The target is the tail protein from Gallibacterium.

Target sequence: MTKVKTDNQKTVTLTTKIKRGENTITDIVINKPNVFALKGLKLVDVLNVDVDAITKLLPRVTSPALTEMEIKSLDIVDFTELATSVITFFIKPDQLETA

Starting minibinder sequence: QKKKKKSSYKEIFEFIYELLKEFSSGNVRILYYAVKKYFPDFPGEELLRIVAKTIIVFRFYEEENGEKDEDDSEKIRIAFEKFEIKIAEEKEKQ

A model of the two together, with the target as the first chain:
């Protein structure tokens, strides 16, 4: 039996595309943060979903790497999906019981 | 042995919103474990995502309004509608 599936990456499909000149970005891969991703940041601020902390963290863990300006311009739904995806790497559900 | 059919996203969202009003704290880890005790059968990863989303919605509306003594049911409804575009696909039950 497969024990527990762990994701080191999560993909978010934006509802509002990000434009970079003539290119558009729709799919963002969020990589599991390591200790260096938190440099200069406090984990407690990330866990409190502090907008400034999340805005500084996301460029370090997204592929393609988003800029702070792009993150500040996100629709709230897209910001929420990105923030949620990165935060879930810091929290281990005690149990991944699927019915 | 009562099983609620599938209004659980809304129930969970409202439960978390009430907790946030009470605690004035939006720590995802603390709230997740509290909510998990109340909804133990809900998938943990999905529940965690709902907790985080609710915290973001709560913080966004608190900063926008500055006051929070109005009708919290309306804030919850607006927030739920904002996220429902993505959640409705999963709640489309037949």
């Amino acid at each position: 039996m497969t024990k527990v599936k762990t994701d080191n990456q999560k993909t978010v499909t934006l509802t509002t595309k990000i434009k970079r000149g003539e290119n558009t970005i729709t799919d963002i891969v969020i990589n599991k943060p390591n200790v260096f991703a938190l440099k200069g940041l406090k984990l407690v601020d990330v866990l409190n979903v502090d907008v400034d902390a999340i805005t500084k963290l996301l460029p370090r863990v997204t592929s393609p790497a988003l800029t702070e300006m792009e993150i500040k311009s996100l629709d709230i739904v897209d910001f929420t999906e990105l923030a949620t995806s990165v935060i879930t790497f810091f929290i281990k559900p005690d149990q991944l019981e699927t019915a | 042995q009562k099983k609620k059919k599938k209004s659980s996203y809304k129930e969970i969202f409202e439960f978390i919103y009430e907790l946030l009003k009470e605690f004035s704290s939006g720590n995802v880890r603390i709230l997740y474990y509290a909510v998990k005790k109340y909804f133990p059968d809900f998938p943990g990863e999905e529940l965690l995502r709902i907790v985080a989303k609710t915290i973001i919605v709560f913080r966004f509306y608190e900063e926008e309004n500055g006051e929070k003594d109005e009708d919290d049911s309306e804030k919850i409804r607006i927030a739920f509608e904002k996220f429902e575009i993505k959640i409705a696909e999963e709640k489309e039950k037949q």

Every structure and effect on binding described here is computed, not measured in an experiment.

The first candidate changes binder Ala52 to Val, in helix 3, and predicted affinity holds steady. Valine keeps alanine's contact with target Thr84 and adds Ile87, but backbone hydrogen bonds to target Leu47 and Asn48 disappear elsewhere, perhaps cancelling the gain. The change is not kept.

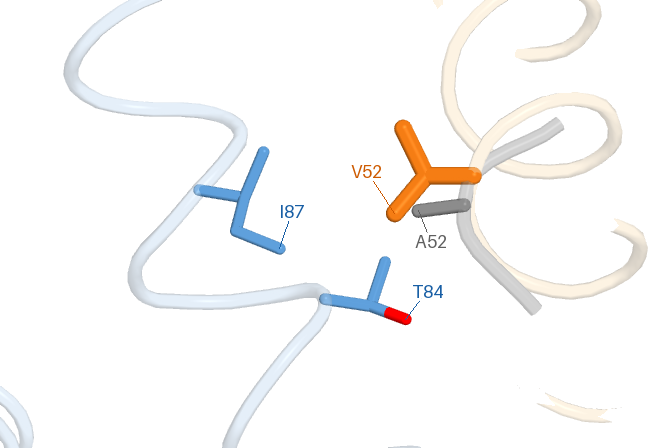
Binder Ala52 to Val, with the old side chain gray, the new one orange, and target Thr84 and Ile87 blue. Throughout, dashed lines are the polar contacts of just the one model drawn; the discussion ignores those that don't recur across predictions.

Changing binder Asn27 to Phe and Arg49 to Ser makes binding far less likely, by the model. Originally, loop residue Asn27 hydrogen-bonds through its backbone to target Asn48, while Arg49 in helix 3 forms a salt bridge with target Glu81 and a hydrogen bond with Ser85. Serine cannot replace that charge pair, but without a reliable predicted complex the cause is uncertain.

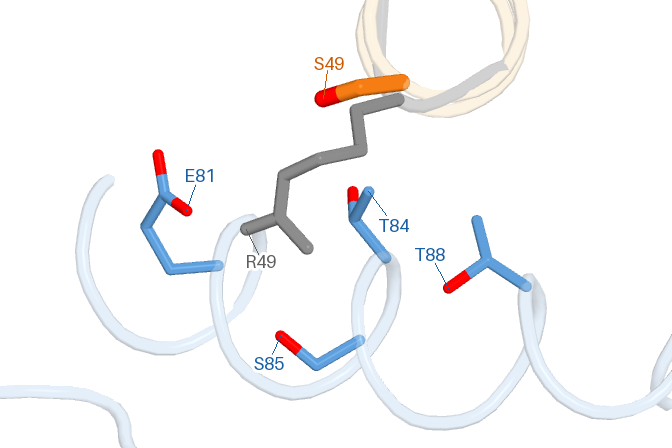
Binder Arg49 to Ser, with target Glu81, Thr84 and Ser85.

With binder Ile56 to Tyr, predicted affinity falls. This helix 3 isoleucine rests against target Val49, Phe79 and Thr80. The candidate cannot be placed with confidence, possibly because a large, polar-tipped ring fits this mostly nonpolar patch poorly.

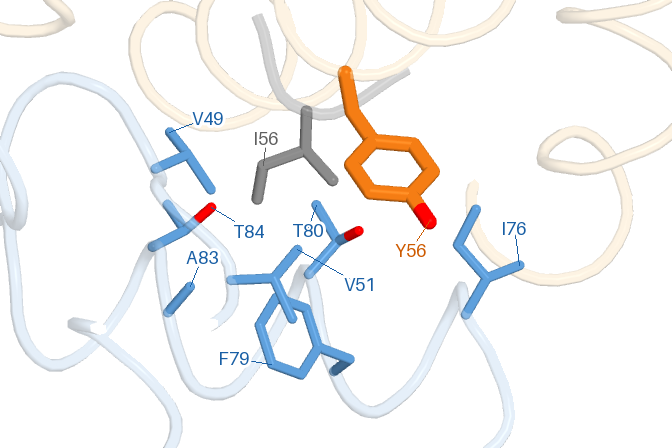
Binder Ile56 to Tyr, with target Val49, Phe79 and Thr80.

A candidate combining Glu45 to Gln and Ala52 to Lys in binder helix 3 is far less likely to bind, by the model. Glu45 only grazes target Lys10 and Pro93, whereas Ala52 lies against target Thr84. No dependable complex emerges. A site that tolerates valine may reject a long, charged lysine, though neither change is tested alone.

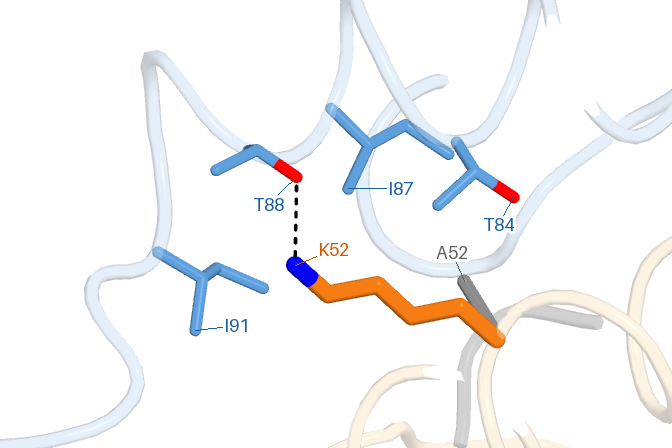
Binder Ala52 to Lys, with target Thr84 and Ile87.

Predicted affinity falls with binder Val28 to Ala and Ile55 to Phe. Val28, in helix 2, touches target Ile87 and Ile91, and Ile55, in helix 3, touches target Val49. Alanine may leave a gap, or phenylalanine may crowd its site, but the new arrangement is too uncertain to tell.

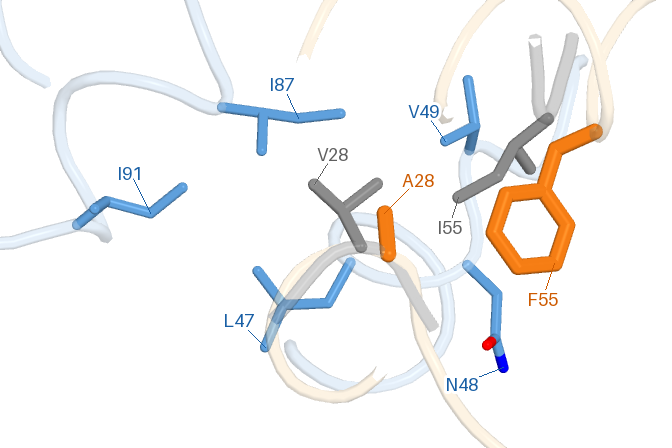
Binder Val28 to Ala and Ile55 to Phe, with target Val49, Ile87 and Ile91.

Changing binder Tyr33 to Glu leaves predicted affinity about the same. The helix 2 tyrosine only brushes target Lys92, and glutamate finds no lasting partner, suggesting a peripheral position. The starting sequence remains the best design so far.

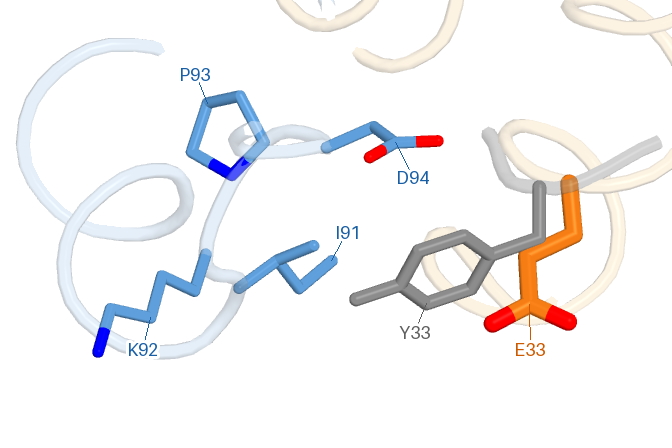
Binder Tyr33 to Glu, with target Lys92 and Pro93.

Binder Val28 to Gln together with Leu48 to Gln lowers predicted affinity sharply. Val28 and helix 3 residue Leu48 between them cover target Ile87, Thr88, Ile91 and Pro93. The model finds no trustworthy placement, and polar amides probably suit this largely hydrophobic surface poorly.

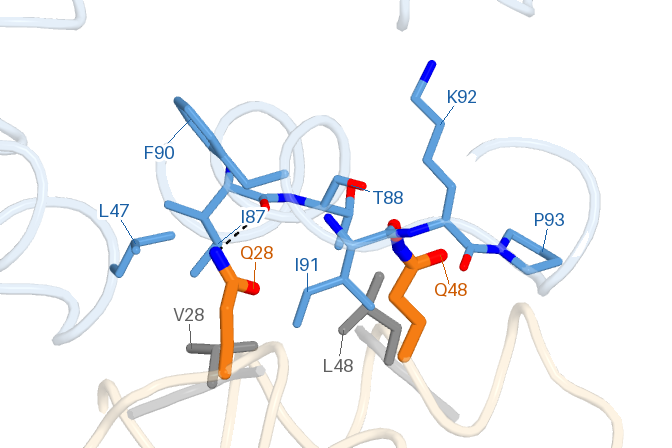
Binder Val28 to Gln and Leu48 to Gln, with target Ile87, Ile91 and Pro93.

The candidate with binder Gly26 to Ala and Ile56 to Val is about as likely to bind, by the model, and is set aside. Loop position 26 stays in marginal contact with target Asn48. Valine retains isoleucine's contacts with target Val49, Phe79 and Thr80, so a smaller branched side chain appears sufficient.

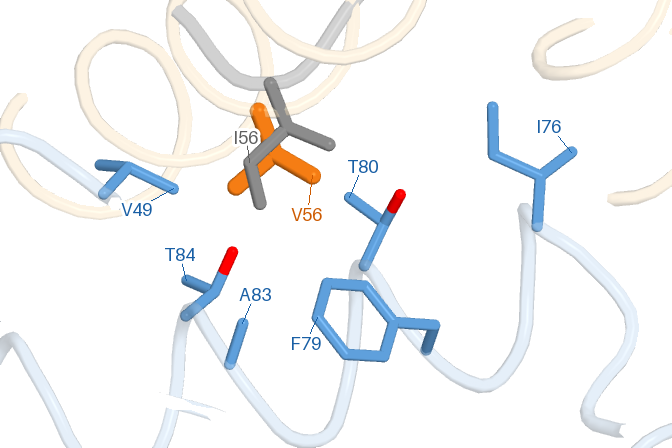
Binder Ile56 to Val, with target Val49, Phe79 and Thr80.

When the change is binder Ile56 to Arg, predicted affinity falls. Arginine still meets target Val49, Phe79 and Thr80 and adds a hydrogen bond to the Val49 backbone, so contacts alone do not explain the loss. Burying a charge there may cost more than the bond returns.

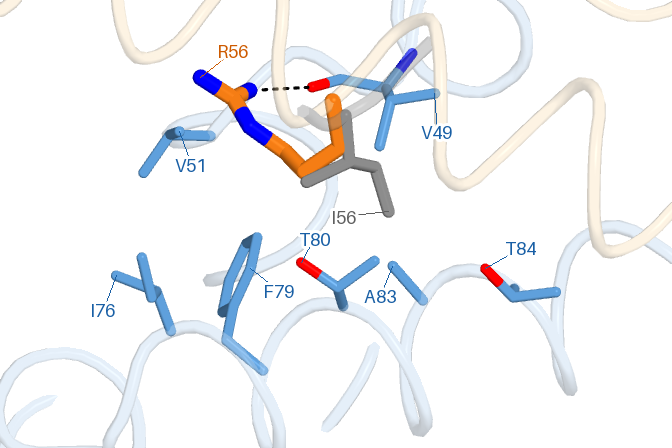
Binder Ile56 to Arg, with target Val49, Phe79 and Thr80.

Changing Ala79 to Val and Lys86 to Arg in binder helix 4 raises predicted affinity, giving a new best design so far. Valine lightly touches target Ile76 and Val77, where alanine has no stable contact. Arginine keeps target Thr15 but loses lysine's Val77 contact and Asp78 salt bridge. Elsewhere, binder Tyr32 gains a hydrogen bond to the target Pro93 backbone, and binder Ile56 reaches target Thr84. The benefit may be indirect and cannot be assigned to either change.

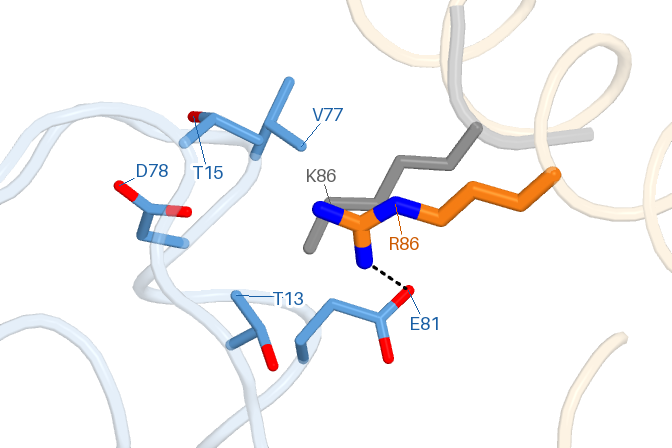
Binder Lys86 to Arg, with target Thr15, Val77 and Asp78.

On this background, binder Asn27 to Arg with Leu48 to Val makes binding far less likely, by the model. Arginine loses asparagine's hydrogen bond to target Asn48, and the shorter valine keeps target Ile91 and Pro93 but loses Thr88. The backbone hydrogen bond between binder Val28 and target Leu47 also goes, suggesting that this whole region loosens.

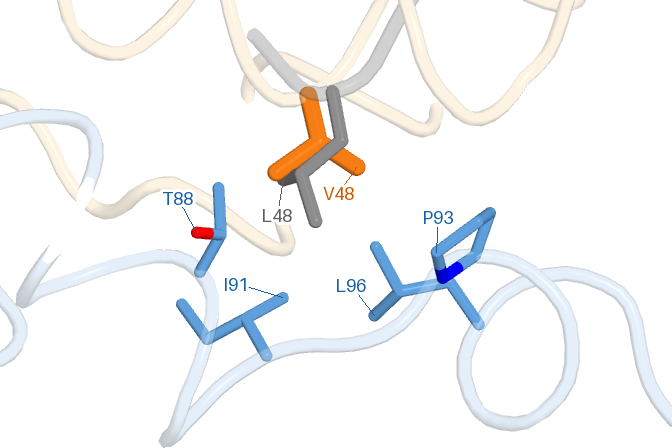
Binder Leu48 to Val, with target Thr88, Ile91 and Pro93.

With binder Ile55 to Met and Phe83 to Leu, predicted affinity rises greatly, and both changes are carried forward. Methionine keeps the contact with target Val49 and extends to Asn48. In helix 4, leucine settles against target Thr80, whereas Phe83 has no steady partner in the preceding best design. Flexible aliphatic side chains may fit these surfaces better, though their separate contributions are unknown.

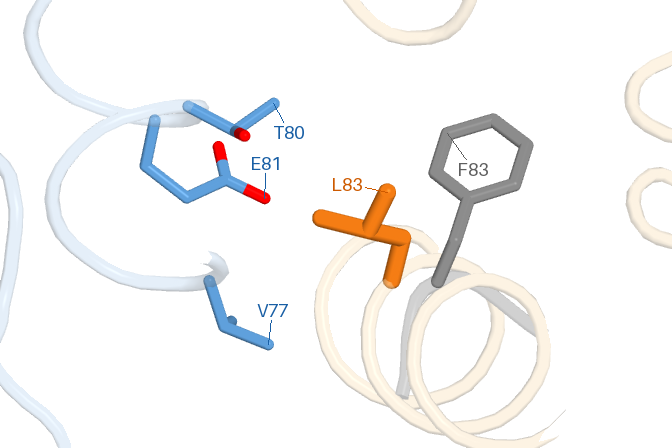
Binder Phe83 to Leu, with target Val77, Thr80 and Glu81.

A candidate carrying binder Leu48 to Met and Leu83 to Arg is far less likely to bind, by the model. Leu48 lies against target Thr88 and Ile91, and Leu83 against target Thr80. The new complex is not reliably predicted, and disturbed nonpolar packing at either site could be responsible.

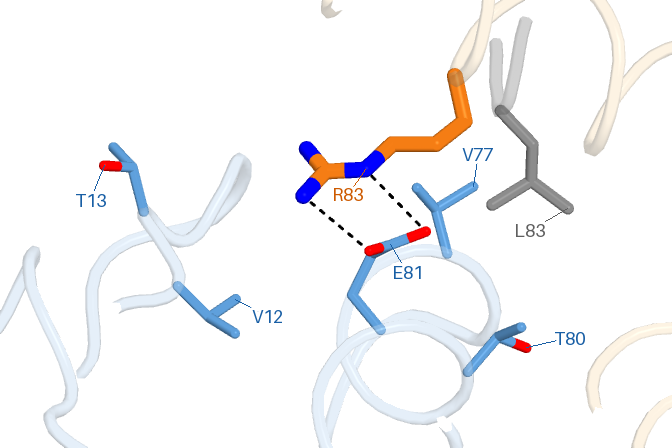
Binder Leu83 to Arg, with target Val77, Thr80 and Glu81.

Binder Tyr32 to His and Gly44 to Val leave predicted affinity essentially level and are not kept. Both positions, in helices 2 and 3 respectively, lose touch with target Pro93, while binder Glu45 gains target Leu96. The tyrosine contact seems dispensable or readily offset.

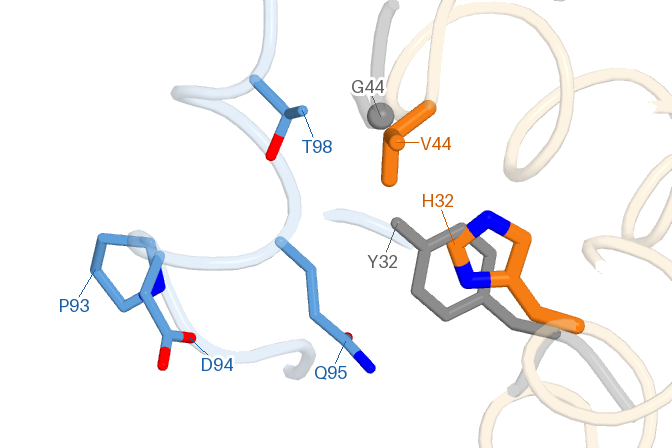
Binder Tyr32 to His and Gly44 to Val, with target Pro93 and Asp94.

Pairing binder Pro40 to Met with Leu83 to Arg sends predicted affinity steeply down. Loop position 40 has no stable target contact either way. Arginine trades target Thr80 for a salt bridge with Glu81, the binder shifts, and its Lys82 and Arg86 lose their hold on target Val77, Thr13 and Thr15. Present in two large losses, Arg83 is the likelier cause, although it is never isolated.

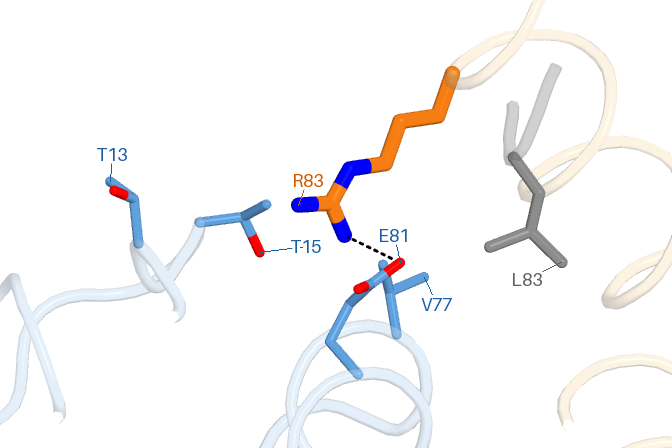
Binder Leu83 to Arg, with the old binder overlaid on the new pose, beside target Thr13, Thr15, Val77 and Glu81.

Changing binder Phe60 to Ile, in helix 3, makes binding more likely, by the model, and yields the new best design so far. Isoleucine keeps target Ile76 and adds Phe79, while binder Tyr61 also reaches target Ile76. The compact side chain probably nestles into this hydrophobic patch better than the ring.

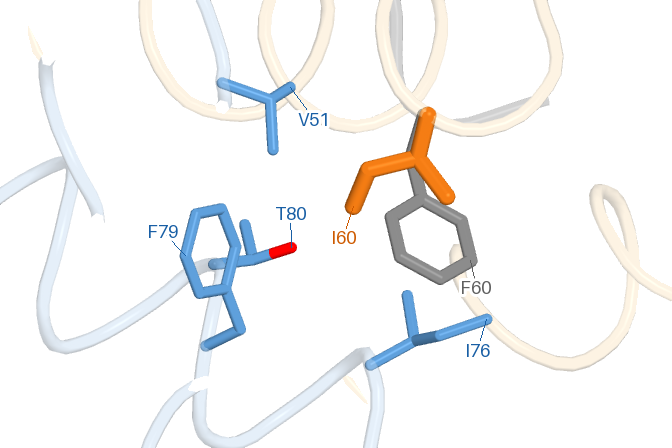
Binder Phe60 to Ile, with target Ile76 and Phe79.

With binder Tyr33 to Arg, predicted affinity hardly moves, and tyrosine stays. It has no steady contact here, and arginine only skims target Leu96, again suggesting a position at the rim.

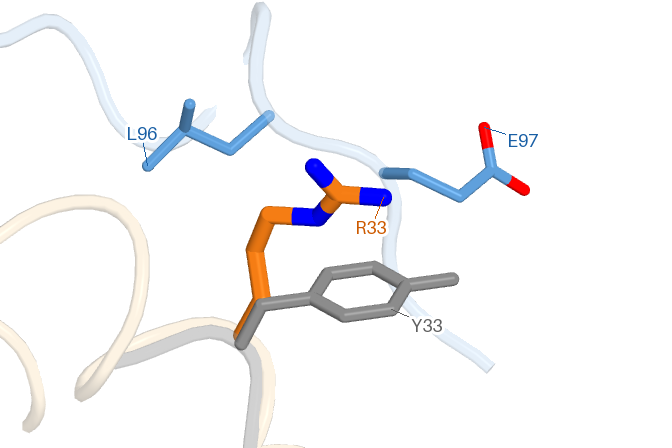
Binder Tyr33 to Arg, with target Leu96 and Glu97.

The candidate with binder Arg29 to Leu and Ser73 to Glu is about equally likely to bind, by the model, and is not adopted. Position 29, in helix 2, exchanges target Leu96 for Gln95, while position 73, in helix 4, remains without a stable partner. Binder Met55 loses target Asn48 at no evident net cost.

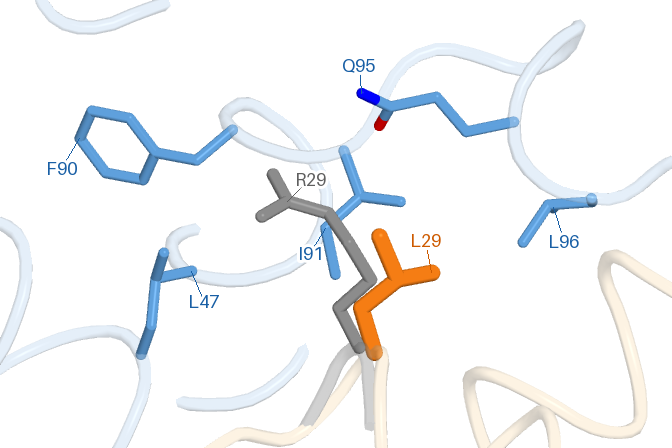
Binder Arg29 to Leu, with target Gln95 and Leu96.

The best design overall carries Ile55 to Met, Phe60 to Ile, Ala79 to Val, Phe83 to Leu and Lys86 to Arg. Its interface is confidently modelled, and its predicted affinity is far above that of the start.

Final sequence: QKKKKKSSYKEIFEFIYELLKEFSSGNVRILYYAVKKYFPDFPGEELLRIVAKTMIVFRIYEEENGEKDEDDSEKIRIVFEKLEIRIAEEKEKQ

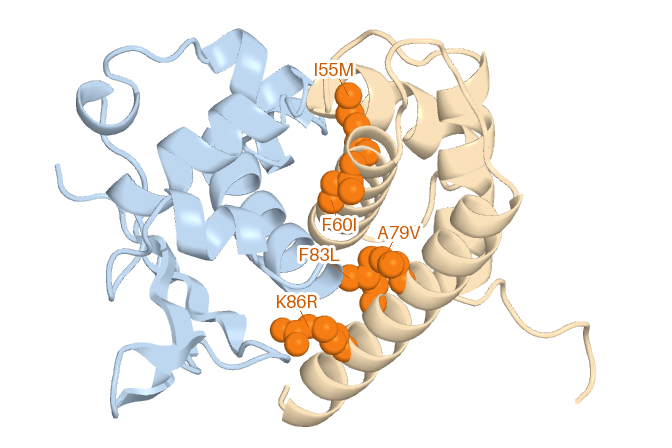
The final complex, with the target pale blue, the binder pale orange and the changed side chains as orange spheres.

The predictions favor a mainly aliphatic binding face. Binder Val28 and Leu48 cover the target around Ile87, Thr88 and Ile91, and every candidate replacing either fares worse, though always with a second change. Binder Met55, Ile or Val at 56, and Ile60 suit the patch formed by target Val49, Ile76 and Phe79, while binder Val79 and Leu83 meet target Ile76 and Thr80. Polar contacts frame this core: binder Val28 and Arg59 hydrogen-bond to the target backbone at Leu47 and Asn48, and binder Lys53 and Arg86 pair with target Glu81. Binder positions 29, 32 and 33 appear tolerant. The predictions disfavor Tyr or Arg at binder position 56 and, less certainly, Lys at 52, Arg at 83, polar or smaller side chains at 28 and 48, and replacement of Asn27 or Arg49. An added hydrogen bond or salt bridge does not appear to repay placing a charge in the nonpolar core.